Student: What sequences do we start from?

Tutor: The target is a pyridoxamine 5'-phosphate oxidase N-terminal domain-containing protein from Amycolatopsis: MSGIELSQDVTDRLGKEAVAWLVTVNAKGQPQASPVWYLWHGGALWVQSQPDVGKTRNIGTNPKVAFHLDGDGRGGGIVSIDATAELGGTPSEGYREAYAAKYEHLITGALKTTVEGFFDDYSVPIAITPARVRAW

The binder is a nanobody, numbered sequentially rather than by an antibody scheme: EVQLVESGGGLVQAGGSLGLSCSASGLDIKYNIMGWYRQAPGKQREFVARILNKKSIKYADTVKGRFTISRDNAKNTVYLQMNSLKPEDTAVYYCSSVRIPGTVYWGQGTLVTVSS

Backbone model:
Amino acid sequence: MSGIELSQDVTDRLGKEAVAWLVTVNAKGQPQASPVWYLWHGGALWVQSQPDVGKTRNIGTNPKVAFHLDGDGRGGGIVSIDATAELGGTPSEGYREAYAAKYEHLITGALKTTVEGFFDDYSVPIAITPARVRAW
Amino acid sequence: EVQLVESGGGLVQAGGSLGLSCSASGLDIKYNIMGWYRQAPGKQREFVARILNKKSIKYADTVKGRFTISRDNAKNTVYLQMNSLKPEDTAVYYCSSVRIPGTVYWGQGTLVTVSS
């Protein structure tokens, strides 16, 4: 998969910030934004999803997506990523360990499940390959 | 507006059974992890059970084998069947709902009192 390189400032934020917004487009051409957990790993952004939800159906018919961090609440601190998405990709080595390092406290604390249980439930990986980044 | 409303609490003798329900409005529970927690007087709220689907259910060790969580997505309702009740099960029982990412929603609770 050919993607672009991200700056250190952007990758630092992707490692630290827990929630981002994924925009997918439905069959009628309507953009739909949803909050996601994600991991920057092996040159792609990875989202773990339940099967057969809106975002997986949208990606199945239209791979063009946008990925956006929260920003500072005042219109600054912006990271906006134009990307393509694929369902069911295979992450590179160390993926589950890195995902757990970022989210295990929420998986066990908020969802009351194990890391293994989480991946069983949220079993559809979505690989998101950046094509263009706008940041300010 | 999201609301979770528990019902079915009451007084029951030790060894007895009681069924709780939690009706949700303002969200479709199908996509959420639904749970039950309880808080006895003077204690912290503790986990009882949670369910995402039939393959993804977890219980606290203290209730395993005695309590059963289930859900009816068509009725937007989650249930807790409590059997072989003990006085230490006395608590206010709270329904919860969470999806990732997102906030945890709580009900107002229903009191269960188990007499010896």

Student: Where do they meet?

Tutor: Every structure and outcome here is predicted, not measured. In CDR3, the binder's Ile100 sits against target Trp37, Leu111, Phe118 and Tyr122, and its Pro101 against target Val19, Pro35, Val36 and Trp37. CDR2 faces the target's Gln50, Thr113 and Asp121, CDR1 reaches its Gln50, Val53 and Leu111, and the framework touches its Lys112.

Student: What does Y31L/R50S/L52I/I100V do to the binder?

Tutor: It brings a large predicted loss, with no reliable binding pose. Binder Arg50 gives up the charge that pairs with target Asp121, and valine offers the hydrophobic patch less than Ile100 does. Either could matter, but four simultaneous mutations hide the cause.

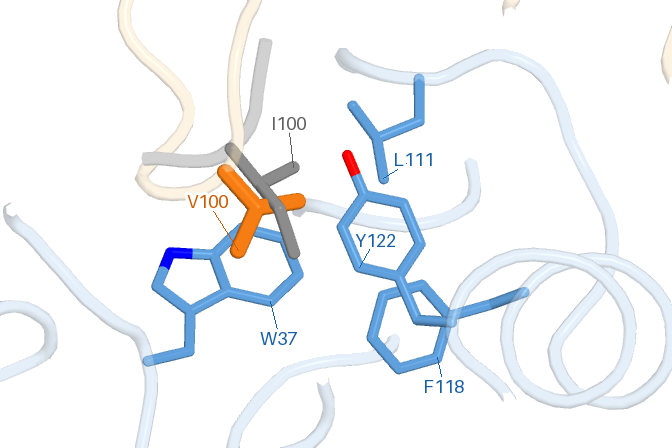
I100V beside target Trp37, Leu111, Phe118 and Tyr122, with the old side chain gray, the new one orange and the target blue. In every panel, a dashed line is a polar contact in that particular model; a bond that most other predictions lack is treated as absent in the text.

Student: And I33T, in CDR1?

Tutor: Computed binding hardly moves, so we keep the parent sequence. Binder Ile33 rests on target Leu111, whereas the smaller, polar threonine only grazes Leu111 and Tyr122. The binder's Arg50 salt bridge also disappears, suggesting that neither contact is essential.

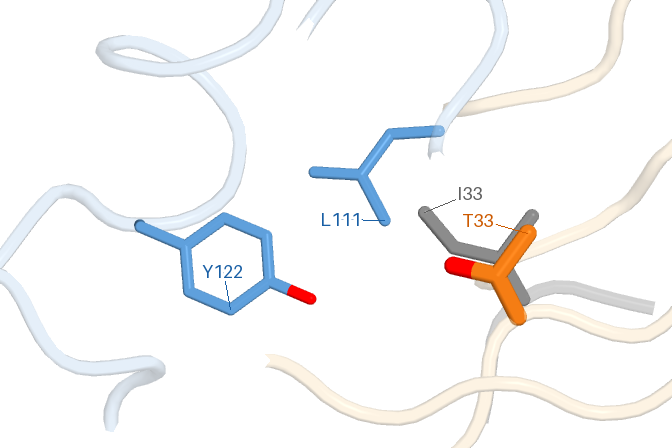
I33T with target Leu111 and Tyr122.

Student: How about N53S/K58V/G102L?

Tutor: That is a predicted gain, and it becomes the parent sequence. None of the old residues holds a steady contact. Now binder Leu102 in CDR3 lies against target Trp37, Leu106, Ala110 and Leu111, while in CDR2 Val58 brushes target Lys112 and Ser53 stays clear. Covering more nonpolar surface plausibly helps, though the leucine is not tested alone.

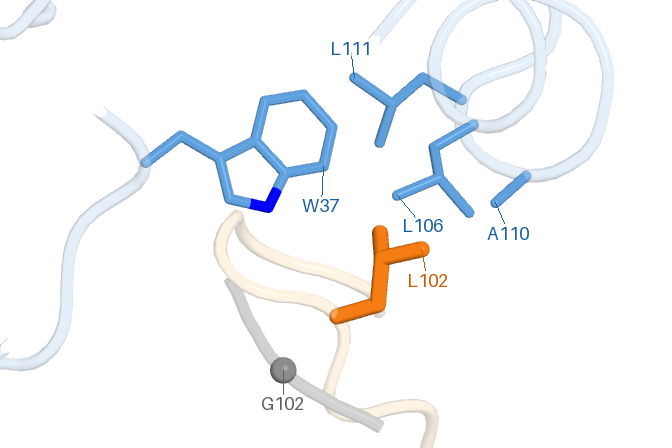
G102L with target Trp37, Leu106, Ala110 and Leu111.

Student: What happens with R50Q?

Tutor: Computed binding goes down sharply, and no convincing complex forms. In this parent, binder Arg50 hydrogen-bonds to the backbone of target Leu111 and forms a salt bridge with Asp121. Glutamine is shorter and neutral, so it probably cannot do either job in the same way.

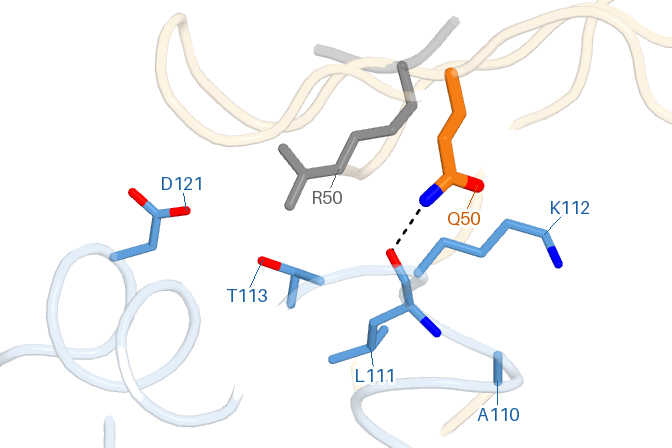
R50Q with target Leu111, Lys112, Thr113 and Asp121.

Student: And P101R?

Tutor: The predicted loss is large, with the binder's placement uncertain. Its Pro101 fits against target Val19, Pro35, Val36 and Trp37. A long, charged side chain likely suits that nonpolar surface poorly, and the loop loses proline's rigidity.

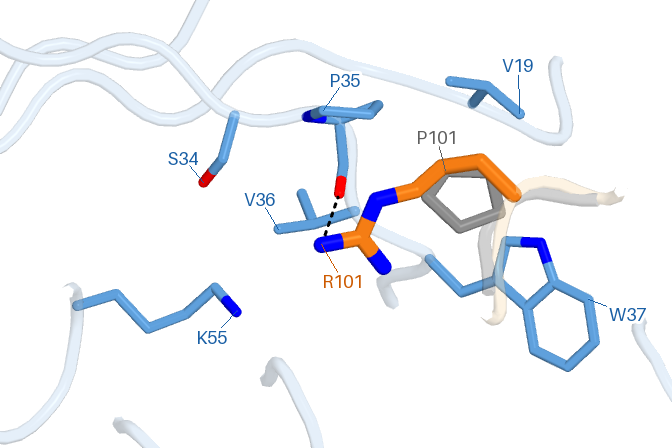
P101R with target Val19, Pro35, Val36 and Trp37.

Student: What about I33L?

Tutor: Computed binding falls steeply, leaving no dependable pose. Leucine is as hydrophobic as isoleucine and only branches differently, so the old contact with target Leu111 does not explain this.

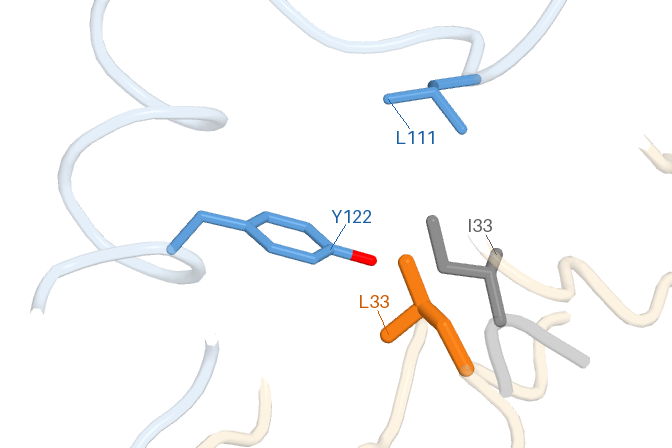
I33L with target Leu111 and Tyr122.

Student: How does R50T/S56F/I100L/L102M fare?

Tutor: Predicted binding is about level, and the parent sequence stays. Binder Thr50 lacks the salt bridge but hydrogen-bonds to the backbone of target Lys112. Binder Phe56 trades serine's hydrogen bond to Asp121 for packing on target Glu116, Gly117 and Asp120. In CDR3, Leu100 loses target Leu111 but adds a backbone hydrogen bond to Tyr122, and Met102 keeps only target Ala110 and Leu111. New contacts may offset the lost ones, making arginine replaceable in this setting.

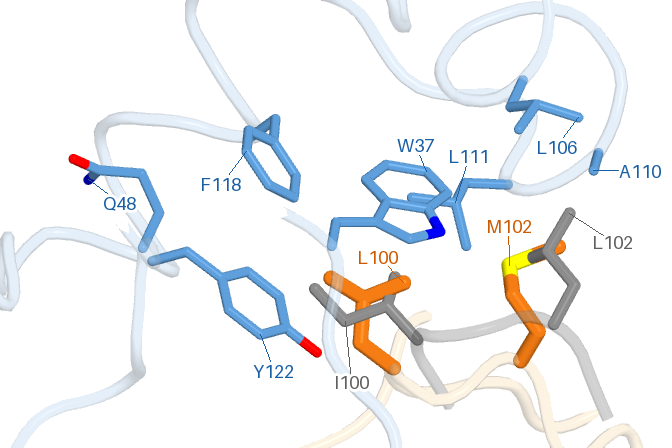
I100L and L102M with target Trp37, Ala110, Leu111, Phe118 and Tyr122.

Student: And N32Y/I33L/I100P/V104E?

Tutor: Computed binding goes up, giving a new parent sequence. Binder Pro100 keeps target Trp37, Leu111 and Tyr122 but leaves Phe118, and binder Leu33 reaches Thr113 as well as Leu111. Positions 32 and 104 make no steady contact before or after, and binder Arg50 loses its salt bridge while settling against target Lys112. Adjacent prolines may stiffen CDR3, but no mutation can be credited separately. Since I33L alone gives a large loss, its effect seems to depend on its companions.

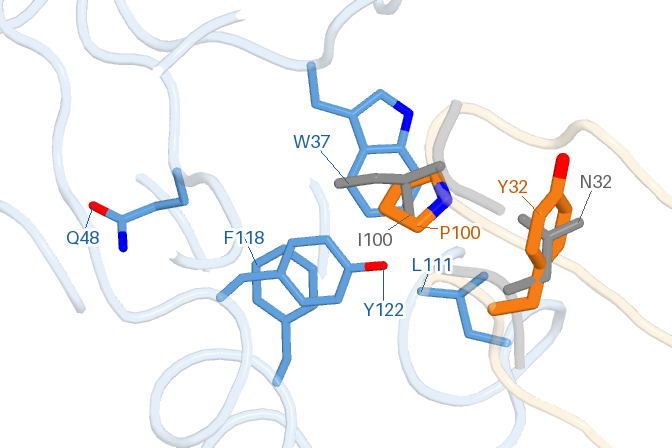
I100P and N32Y, shown with target Trp37, Leu111, Phe118 and Tyr122.

Student: What comes of L52R/S53N/V98A/L102I?

Tutor: A large predicted loss, without a trustworthy pose. In the parent, binder Leu52, Val98 and Leu102 touch target Asp121, Leu111 and Ala110 respectively, while Ser53 has no steady partner. Arginine might be too bulky despite the nearby acid, or the CDR3 mutations might loosen the nonpolar fit.

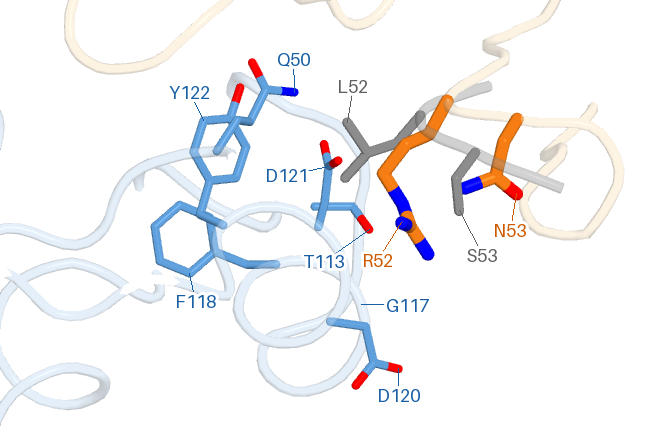
L52R and S53N with target Gln50, Asp120, Asp121 and Tyr122.

Student: And Y31W/L33G/L52N/S53I?

Tutor: Computed binding drops a long way. Binder Trp31 adds contact with target Gln50, Ile53 meets target Gln50, Asp121 and Tyr122, and Asn52 swaps packing on Asp121 for a hydrogen bond to Thr113. Glycine at 33, however, abandons target Leu111 and Thr113. That gap may outweigh the additions.

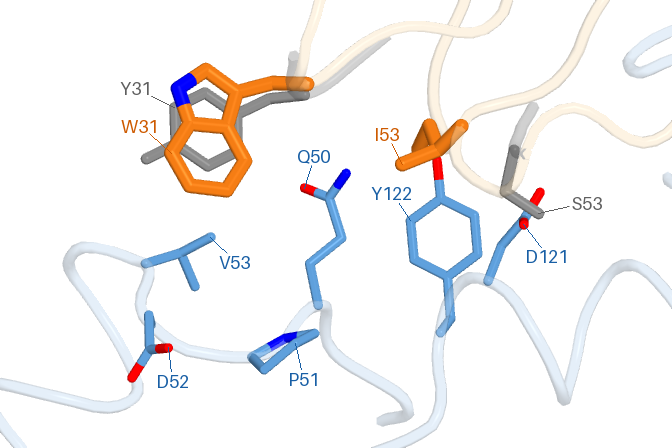
Y31W and S53I with target Gln50, Val53, Asp121 and Tyr122.

Student: What about R50F/V58T/P101V?

Tutor: The predicted loss is heavy, and no clear pose emerges. Phenylalanine's side chain cannot make binder Arg50's hydrogen bond to the target Leu111 backbone, and valine lacks Pro101's ring. Binder Val58 only skims the target, so I suspect the other two more.

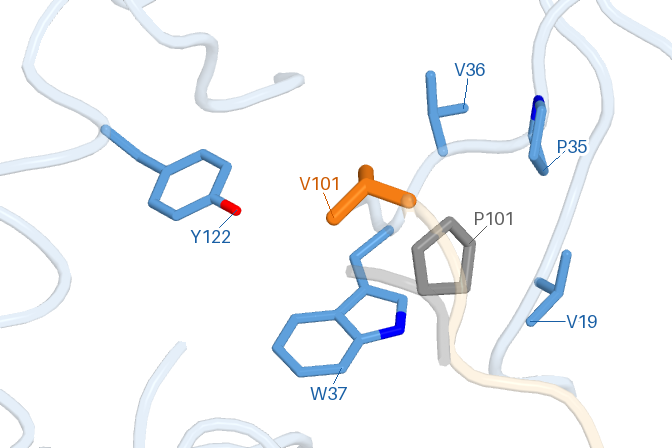
P101V with target Val19, Pro35, Val36 and Trp37.

Student: And L33N/R50G/S56H/P101Y?

Tutor: Computed binding goes far down. Binder Asn33 hydrogen-bonds to the target Leu111 backbone, and His56 bonds to Asp120 where serine bonded to Thr113. But Gly50 has no steady contact and Tyr101 misses target Trp37. The new polar contacts apparently cannot replace the lost packing.

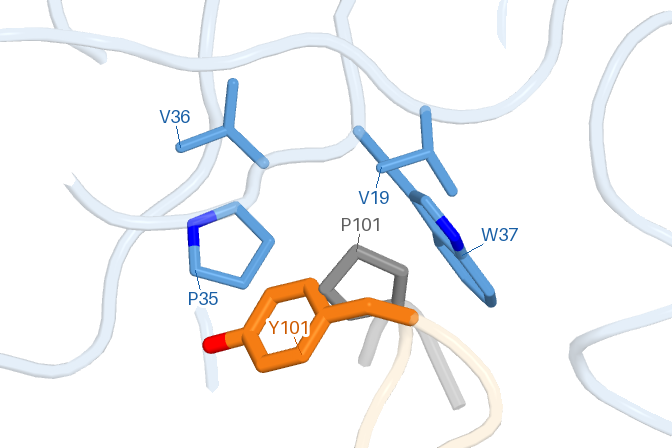
P101Y with target Val19, Pro35, Val36 and Trp37.

Student: How does Y31I/R50P/P100A turn out?

Tutor: It is a large predicted loss. Binder Ile31 leaves target Val53, Pro50 loses the bond to Leu111, and Ala100 no longer reaches Leu111. Despite new hydrogen bonds to target Gln50 and Tyr122, the packing is thinner, and binder Arg99 approaches target Lys55, which may repel it.

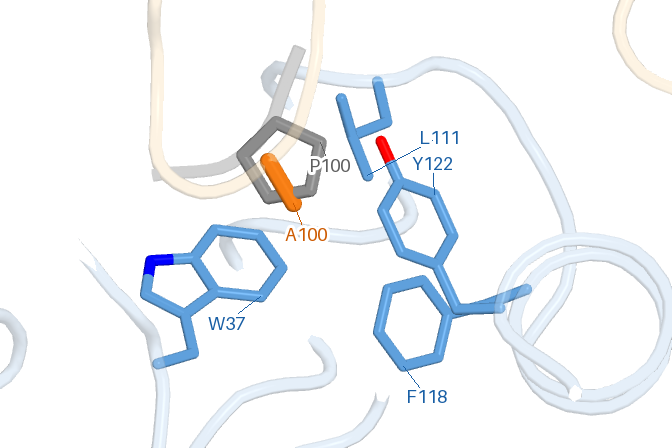
P100A with target Trp37, Leu111, Phe118 and Tyr122.

Student: And L33I/L52D/S56I/P100T?

Tutor: Computed binding goes down greatly, with no credible pose. An aspartate at binder position 52 would face target Asp121, isoleucine removes Ser56's hydrogen-bonding hydroxyl, and threonine brings polarity to the aromatic patch. Each is a possible cause.

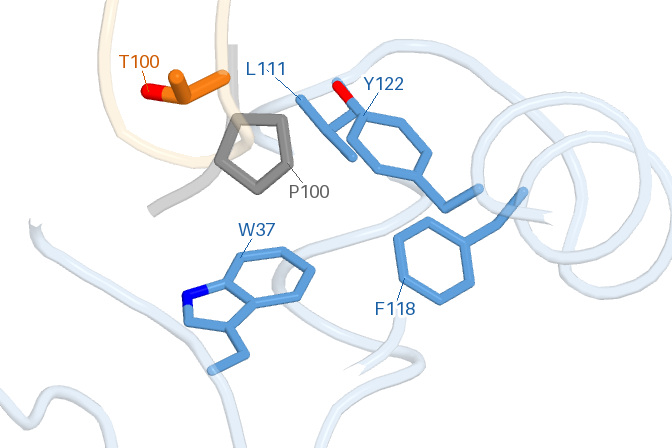
P100T with target Trp37, Leu111, Phe118 and Tyr122.

Student: What does L52T do?

Tutor: It gives a predicted gain and is carried forward. Threonine rests on target Asp121 just as leucine does. Binder Lys54 gains contact with target Asp120, while binder Leu33 lets go of Leu111. A small, neutral, polar residue may let CDR2 settle better against this acidic helix.

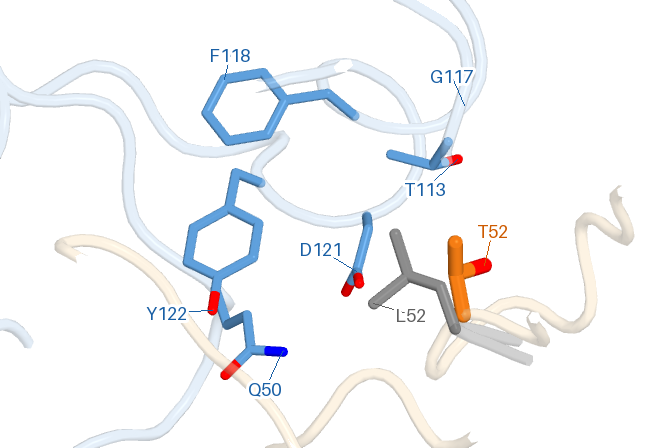
L52T with target Thr113, Gly117, Asp121 and Tyr122.

Student: And L33I/T52L/K54D/P100I?

Tutor: Computed binding plunges, and the pose is unresolved. Three mutations restore starting residues, undoing parts of earlier gains. K54D puts a negative charge where lysine lies against target Asp120 and Asp121, so repulsion may contribute.

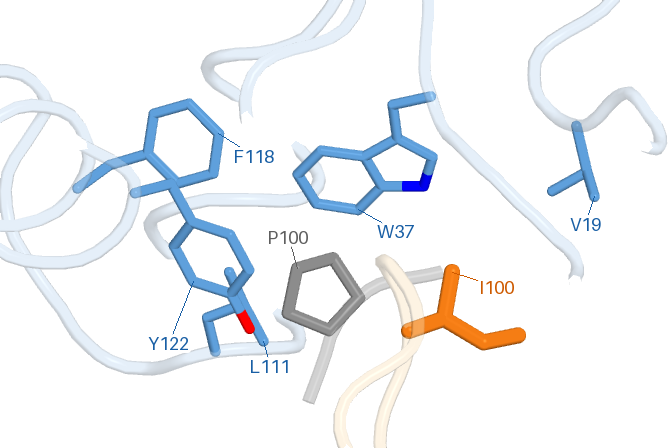
P100I with target Val19, Trp37, Leu111, Phe118 and Tyr122.

Student: Which design is best overall?

Tutor: The L52T design, which also carries N53S/K58V/G102L and N32Y/I33L/I100P/V104E. It has a confidently modelled interface and a large predicted gain over the start: EVQLVESGGGLVQAGGSLGLSCSASGLDIKYYLMGWYRQAPGKQREFVARITSKKSIVYADTVKGRFTISRDNAKNTVYLQMNSLKPEDTAVYYCSSVRPPLTEYWGQGTLVTVSS

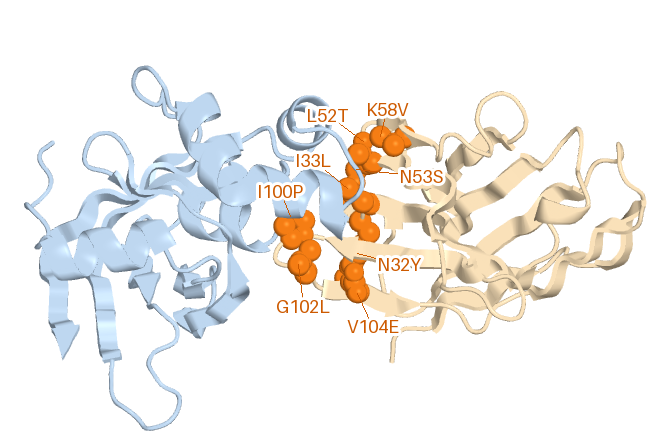
The whole final complex, target pale blue and binder pale orange, with side chains that differ from the start as orange spheres.

Student: So what does this target want?

Tutor: The predictions favor a nonpolar CDR3: Val98, Pro100, Pro101 and Leu102 covering the target's surface from Val19 and Trp37 to Ala110, Leu111 and Tyr122. In CDR2, they favor Arg50 bonding to the target Leu111 backbone, small, polar Thr52 and Ser53 by target Asp121, and Lys54 beside the two aspartates. In CDR1, the binder's Tyr31 holds target Gln50, Asp52 and Val53, while its Leu33 rests on Thr113, though that choice depends on context.

They disfavor replacing binder Pro101, or changing Arg50 without compensating contacts. Acids at binder positions 52 and 54, glycine at 33, and alanine or threonine at 100 also look risky, although those appear only alongside other mutations.